Editing a minibinder against a bacterial 8-oxo-dGTP diphosphatase

The target was a bacterial 8-oxo-dGTP diphosphatase: MPSCEVTAIRVSCAIIEKSGKILAARRGPEMAMPLKWELPGGKIEAHESPQDCLKREIFEELNIQIRILDSLNHITYDYPDFTILLYPFICQIIKGKIQLAEHTAIRWLAPRDLKTLDWALADLLVIEAYCLGRENKNTKWKLKK

The starting binder was: RYYVRAYVNKRGRRVLVIIDPDGNDNIDAFPPGYVFPGEDENFDLSSLFDLLEDFDPPPGFDPEEFDDDEFIESLLAQ

Structure prediction before any mutation:
Amino acid sequence: MPSCEVTAIRVSCAIIEKSGKILAARRGPEMAMPLKWELPGGKIEAHESPQDCLKREIFEELNIQIRILDSLNHITYDYPDFTILLYPFICQIIKGKIQLAEHTAIRWLAPRDLKTLDWALADLLVIEAYCLGRENKNTKWKLKK
Amino acid sequence: RYYVRAYVNKRGRRVLVIIDPDGNDNIDAFPPGYVFPGEDENFDLSSLFDLLEDFDPPPGFDPEEFDDDEFIESLLAQ
């Protein structure tokens, strides 16, 4: 019997920076992995770019407009029933005040404090990559070849 | 000094906003019909955080730096 083909779910997520802190959002009780912390974002639909998806999802979820400044390498995470491809983007808020549509909380945290939250597992990998990238920026003048 | 405000959002949830000294909002949304302990004049914001199992105060949060009178006024302005 041939093995089932694993479906990859493409998700955009936002690393929103403000005043040296990063925005974390806690998932609602009716969401998958309820009450876990995440980087806000959502599933990329068939006919939209990851960037357009992100702007749409952030507006829908948080009532704000963002500017995308940079991206990180996508991250693959295998759950028992499916695989997630996370496309992380570094962003700034350009307009609006945060209003929560579905999330039950938000926190602004310094990078050193990000790992204190109970993150969804895939999002934790993005957090780790983000923190590592900041360390490399702080020492990039040492990098040769 | 932290600033606190509260309001009712479109889904009927009571929302508590804690604004840190850098101006960043931390937000908690509660179930519809939730009544904050601070809706009486003896509100103690730190006791609210103790009652909310999933609530994490912002890093560096100091309840002694909160203006309890301002929080109560914010609740009454809803």

Every reported effect rests on a computed assessment of a predicted structure, and neither was measured.

N9->I in the binder, compared with the starting design, produced far looser predicted binding. N9 sat in the first strand and only grazed target L100, and the mutant could not be placed reliably on the target. So faint a contact did not explain the loss, and the edit was dropped.

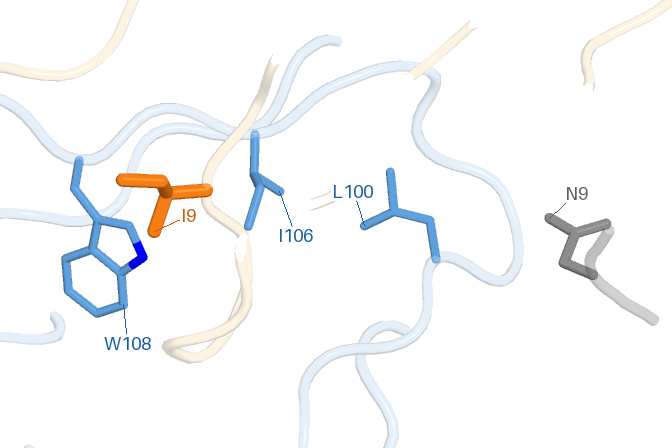
N9->I laid onto the earlier pose, with the old side chain gray, the new one orange and target L100, I106 and W108 blue. Each close-up shows one of several predicted models, with close polar atoms joined by dashes; the text follows the consensus of the predictions, so the two can differ.

The expectation for N26->F was weakened binding. In the binder's third strand, N26 had rested against target R107 and hydrogen-bonded to the backbone of target W108. The mutant's pose was uncertain, but a phenyl ring has no polar group to offer a backbone and may also have been too bulky.

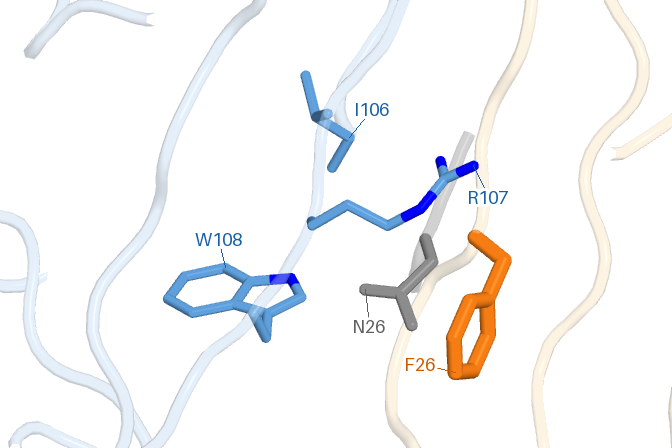
N26->F beside target I106, R107 and W108.

Binding was modelled for I27->K, which hurt it badly. Also in the third strand, I27 had nestled against target I98, L100 and I106, while its backbone hydrogen-bonded to I106 and R107. No dependable pose emerged with lysine. Burying a charge among such hydrophobic side chains is costly, which probably accounted for the result.

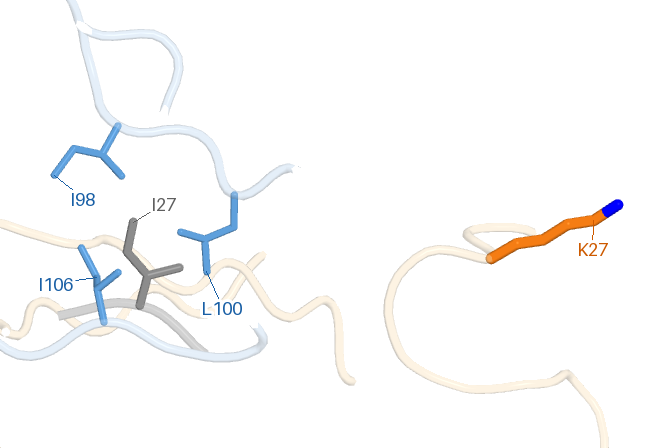
I27->K laid onto the earlier pose, with target I98, L100 and I106.

Against the best design so far, still the original, the D22->S mutant ranked far lower for predicted binding. D22, in a binder loop, had formed a salt bridge with target K21, and the mutant lacked a trustworthy pose. Serine is short and uncharged, so losing that pairing may have mattered in this version of the binder.

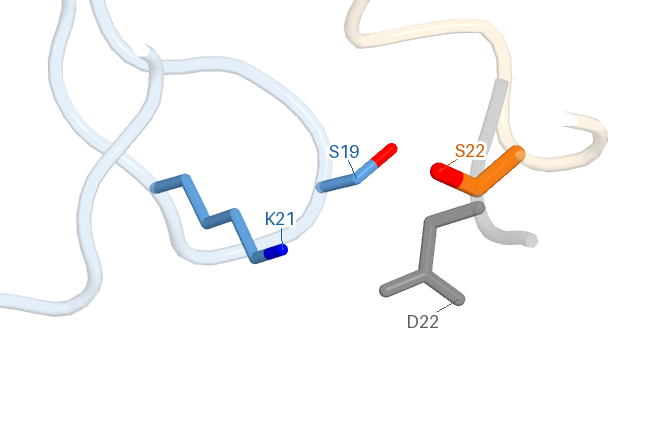
D22->S near target S19 and K21.

The N24->K mutant was expected to bind much more weakly than the best design so far. N24, in the third strand, had leaned on target K18 and W108. Where the mutant would sit was unclear, though a long, positive side chain plausibly fitted poorly near target K18 and K21.

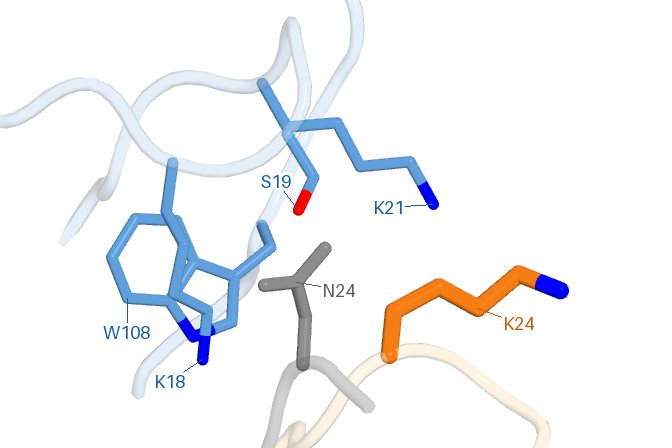
N24->K with target K18, S19, K21 and W108.

For D25->E, the computed verdict was strongly beneficial. This third-strand residue kept its backbone hydrogen bond to target W108 and added a salt bridge with target K97, while binder A29 came to rest on target L100. Glutamate carries the same charge as aspartate but is one carbon longer, which probably let it reach the lysine. This mutant became the best design so far.

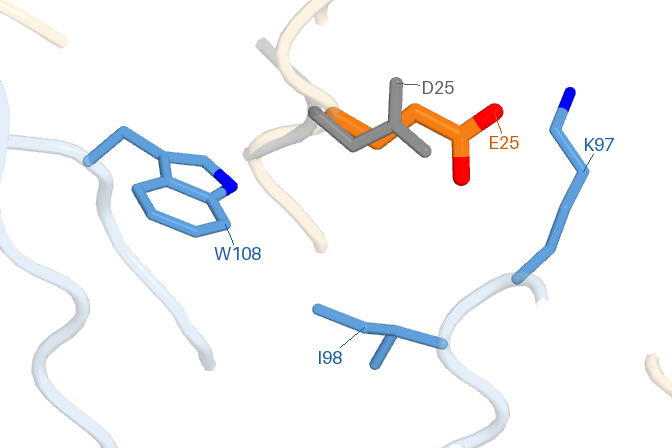
D25->E with target K97, I98 and W108.

N26->W, compared with the new best design, gave far looser predicted binding. Asparagine had still been lying against target R107 and bonding to the W108 backbone, whereas tryptophan left the complex without a reliable pose. Both aromatic replacements had now fared poorly, suggesting that this site suited a small polar side chain.

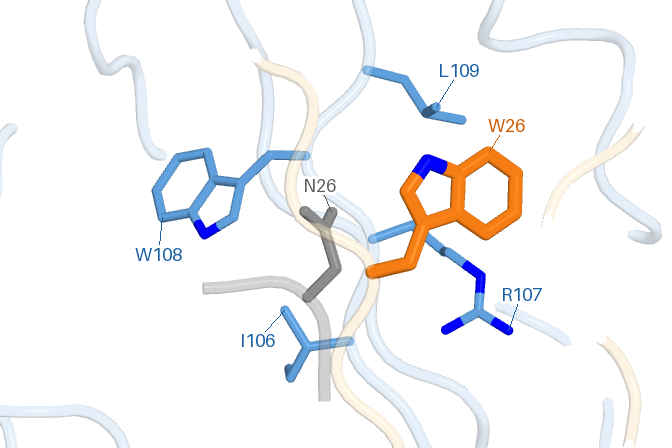
N26->W beside target I106, R107, W108 and L109.

The prediction for D56->V was stronger binding. In a binder loop, D56 had contributed a hydrogen bond from its backbone to target R107. Valine preserved this and also settled against target W37, a hydrophobic ring that likely suited it better than a carboxylate. The edit was carried forward with E25.

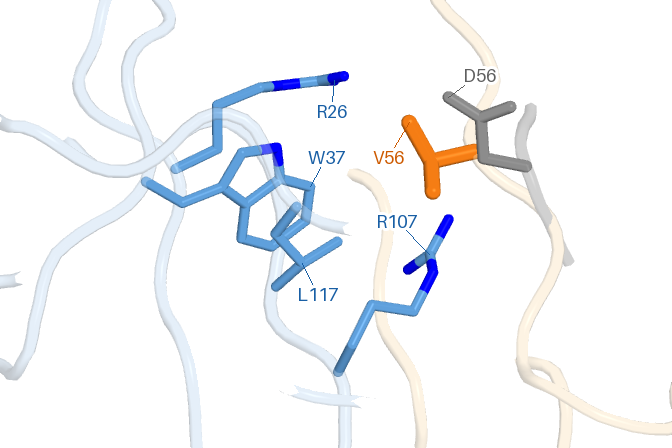
D56->V with target R26, W37, R107 and L117.

When D28->N was evaluated, it greatly hurt predicted binding. By this stage D28, in the third strand, formed salt bridges with both target R26 and target R107. Asparagine managed only a hydrogen bond to R107. Since the two side chains are almost the same shape, the negative charge was very likely what counted.

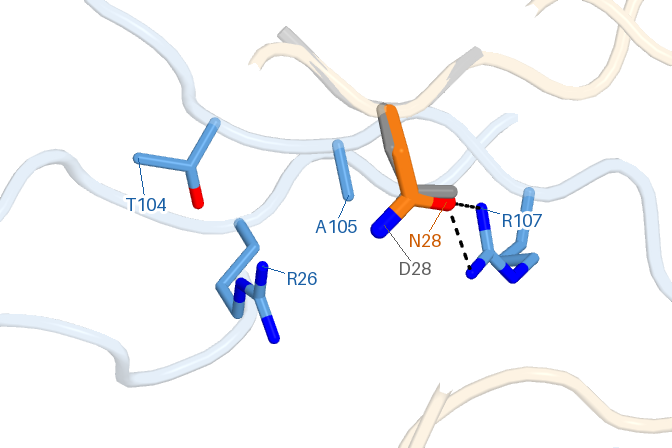
D28->N with target R26, T104, A105 and R107.

Set against the best design so far, the K10->R mutant ranked about equally for predicted binding. K10, in a binder loop, had just brushed target N63 and Q99, and arginine made no lasting contact. Exchanging positive side chains at the fringe of the interface seemed to matter little, and K10 stayed.

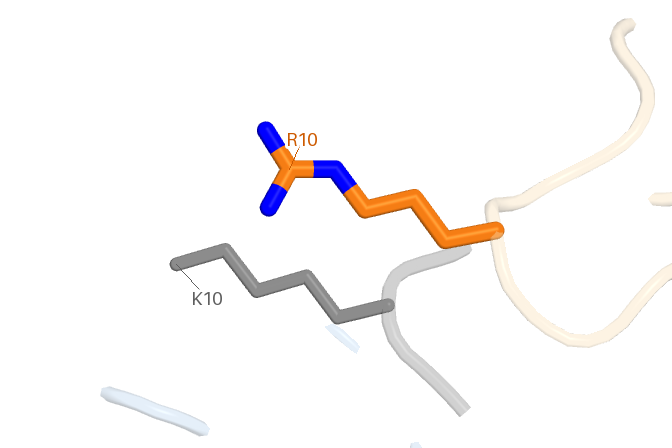
K10->R with the old binder laid onto the new pose and no target residue close enough to draw.

The P58->S mutant was predicted to bind far more weakly than the best design so far. This loop proline had pressed against target R107, but serine found no consistent partner. Binder A29 also left target L100, and a new salt bridge from binder R11 to target E102 evidently did not compensate. Proline's rigid ring may have provided both a contact surface and a brace for the loop.

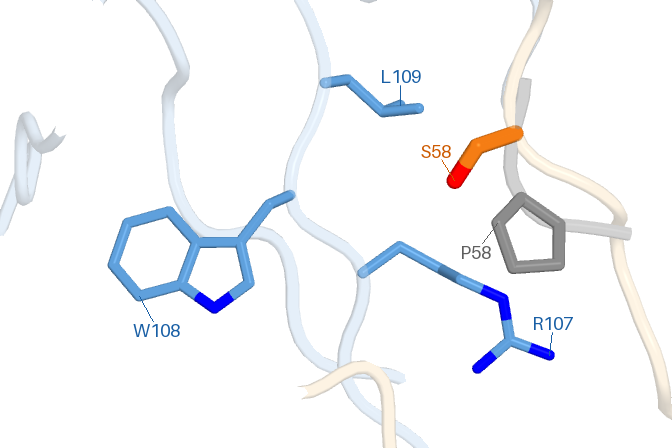
P58->S with target R107, W108 and L109.

A29->R was judged beneficial for modelled binding. In the third strand, alanine had touched target L100 and paired backbone to backbone with target T104. Arginine retained both contacts, lay against target A101 and hydrogen-bonded to the backbones of L100 and A101, although binder I27 lost its backbone bond to target R107. A longer polar side chain apparently made better use of this target loop. R29 joined E25 and V56 in the best design so far.

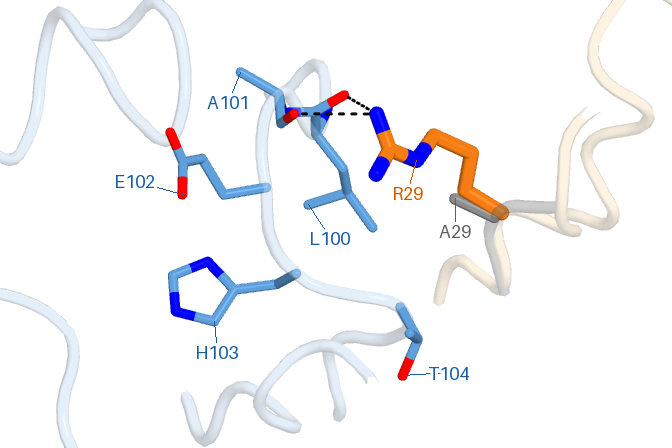
A29->R with target L100, A101, E102, H103 and T104.

P59->D, relative to that design, produced much looser predicted binding. The loop proline had sat against target L109 and D113, and aspartate held on to neither. Binder R29 also lost its packing on target A101, and its hydrogen bonds moved from the backbones of L100 and A101 to those of E102 and H103. A negative charge was presumably a poor match for a leucine and another aspartate.

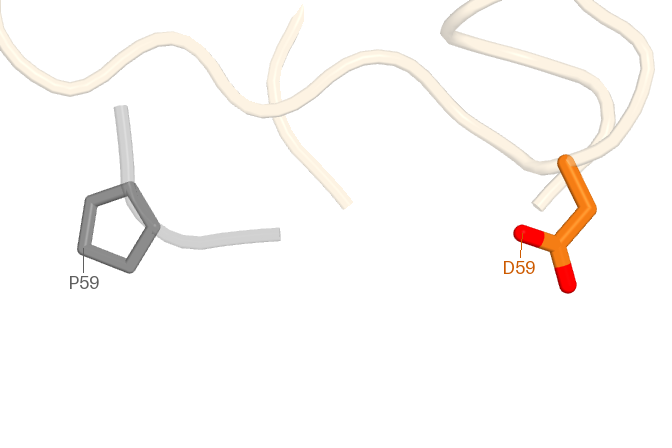
P59->D with the old binder laid onto the new pose and no target residue near enough to show.

The modelling suggested that D22->F left binding essentially unchanged. By now this loop aspartate merely rested on target S19, without its earlier salt bridge to K21, and phenylalanine made no stable contact. That may be why replacing it cost so little here when serine had cost so much before, although both the binder and the substitute differed. D22 was retained.

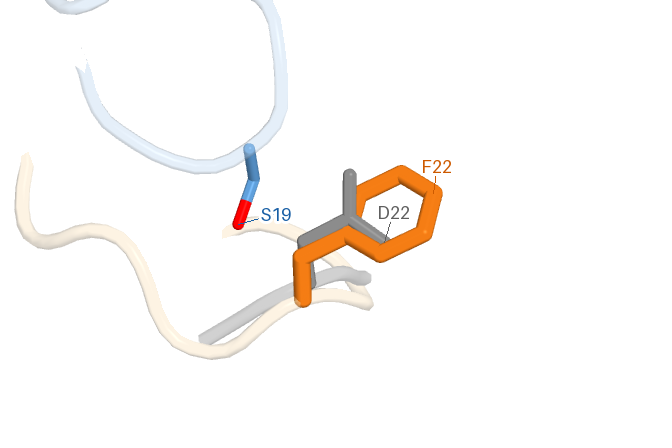
D22->F near target S19.

Binding was computed for R29->Q, which neither clearly helped nor hurt. Glutamine kept the packing on target L100, the hydrogen bond to its backbone and the backbone pairing with T104, and traded the contacts with A101 for a bond to the H103 backbone. Reach and hydrogen bonding therefore seemed more important here than positive charge. R29 remained in place.

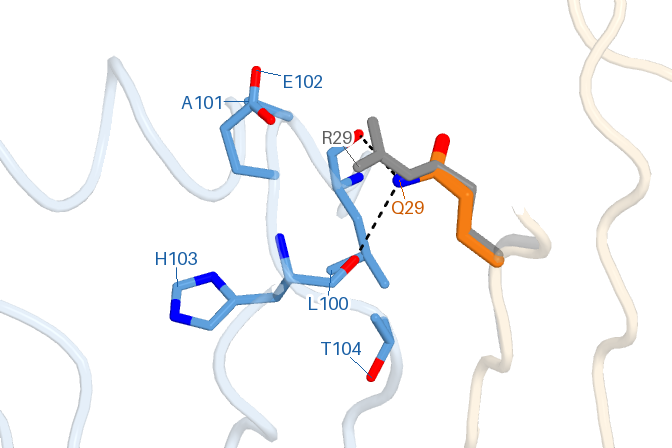
R29->Q with target L100, A101, E102, H103 and T104.

Benchmarked against the best design so far, the P58->E mutant ranked far lower for predicted binding. Glutamate might have paired with target R107, on which the proline had rested, yet it made no persistent contact and the binder shifted. Binder R29 came off target A101, V56 came off target W37, and D54 lost its backbone hydrogen bond to target R26. As with serine, the loop probably needed proline's shape.

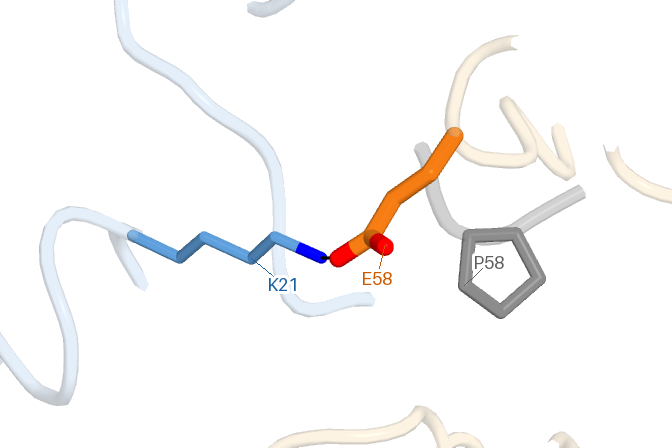
P58->E with the old binder laid onto the new pose and target K21 drawn.

The N24->M mutant was expected to bind more weakly than the best design so far. Asparagine now touched only target W108, whereas methionine also reached K18 and S19, and binder D22 regained its salt bridge with target K21. Further along, binder R29 gained packing on target T104 but lost its packing on A101 and its hydrogen bond to the L100 backbone. The contacts gave no clear explanation, though methionine and lysine together hinted that long side chains sat badly here.

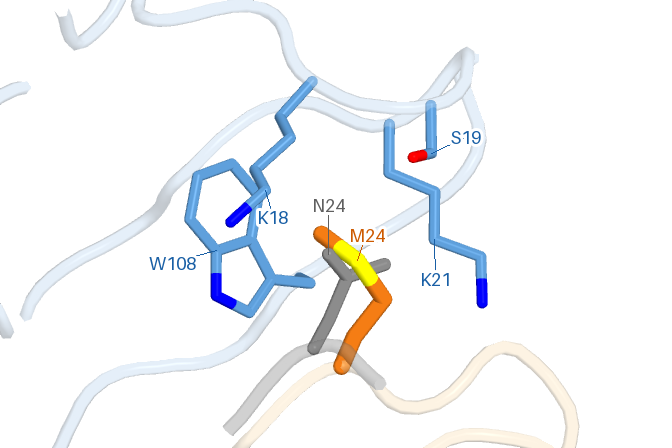
N24->M with target K18, S19, K21 and W108.

The best design overall carried D25->E, D56->V and A29->R. It had a confidently modelled interface and was predicted to bind far better than the start.

Its sequence was: RYYVRAYVNKRGRRVLVIIDPDGNENIDRFPPGYVFPGEDENFDLSSLFDLLEDFVPPPGFDPEEFDDDEFIESLLAQ

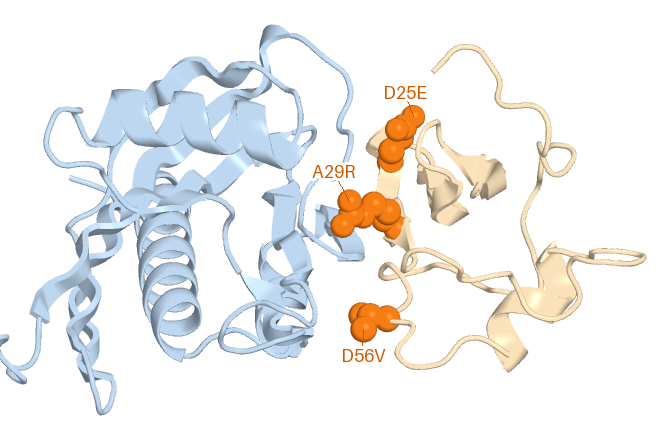
The whole final complex, with the target pale blue, the binder pale orange and the side chains that differ from the start as orange spheres.

For this target, the predictions favored a binder strand running along target T104 to W108, held by backbone hydrogen bonds. On that strand they favored hydrophobic I27 against target I98, L100 and I106, an acid at position 25 long enough to reach target K97, and a negative charge at 28 for target R26 and R107. Position 29 did well with a long hydrogen-bond donor, arginine or glutamine, facing the target loop from L100 to H103. Positions 24 and 26 did best with compact, polar asparagine. Binder D20 paired with target K21 but was never varied, and the value of D22 seemed to depend on context.

The predictions also favored a second contact from a binder loop, with hydrophobic V56 on target W37, P58 on target R107, and P59 on target L109 and D113. The changes they disfavored were lysine in the hydrophobic site at 27, aromatic rings at 26, long side chains at 24, loss of the charge at 28, polar or acidic replacements for the two prolines and, for reasons that remained unclear, isoleucine at 9.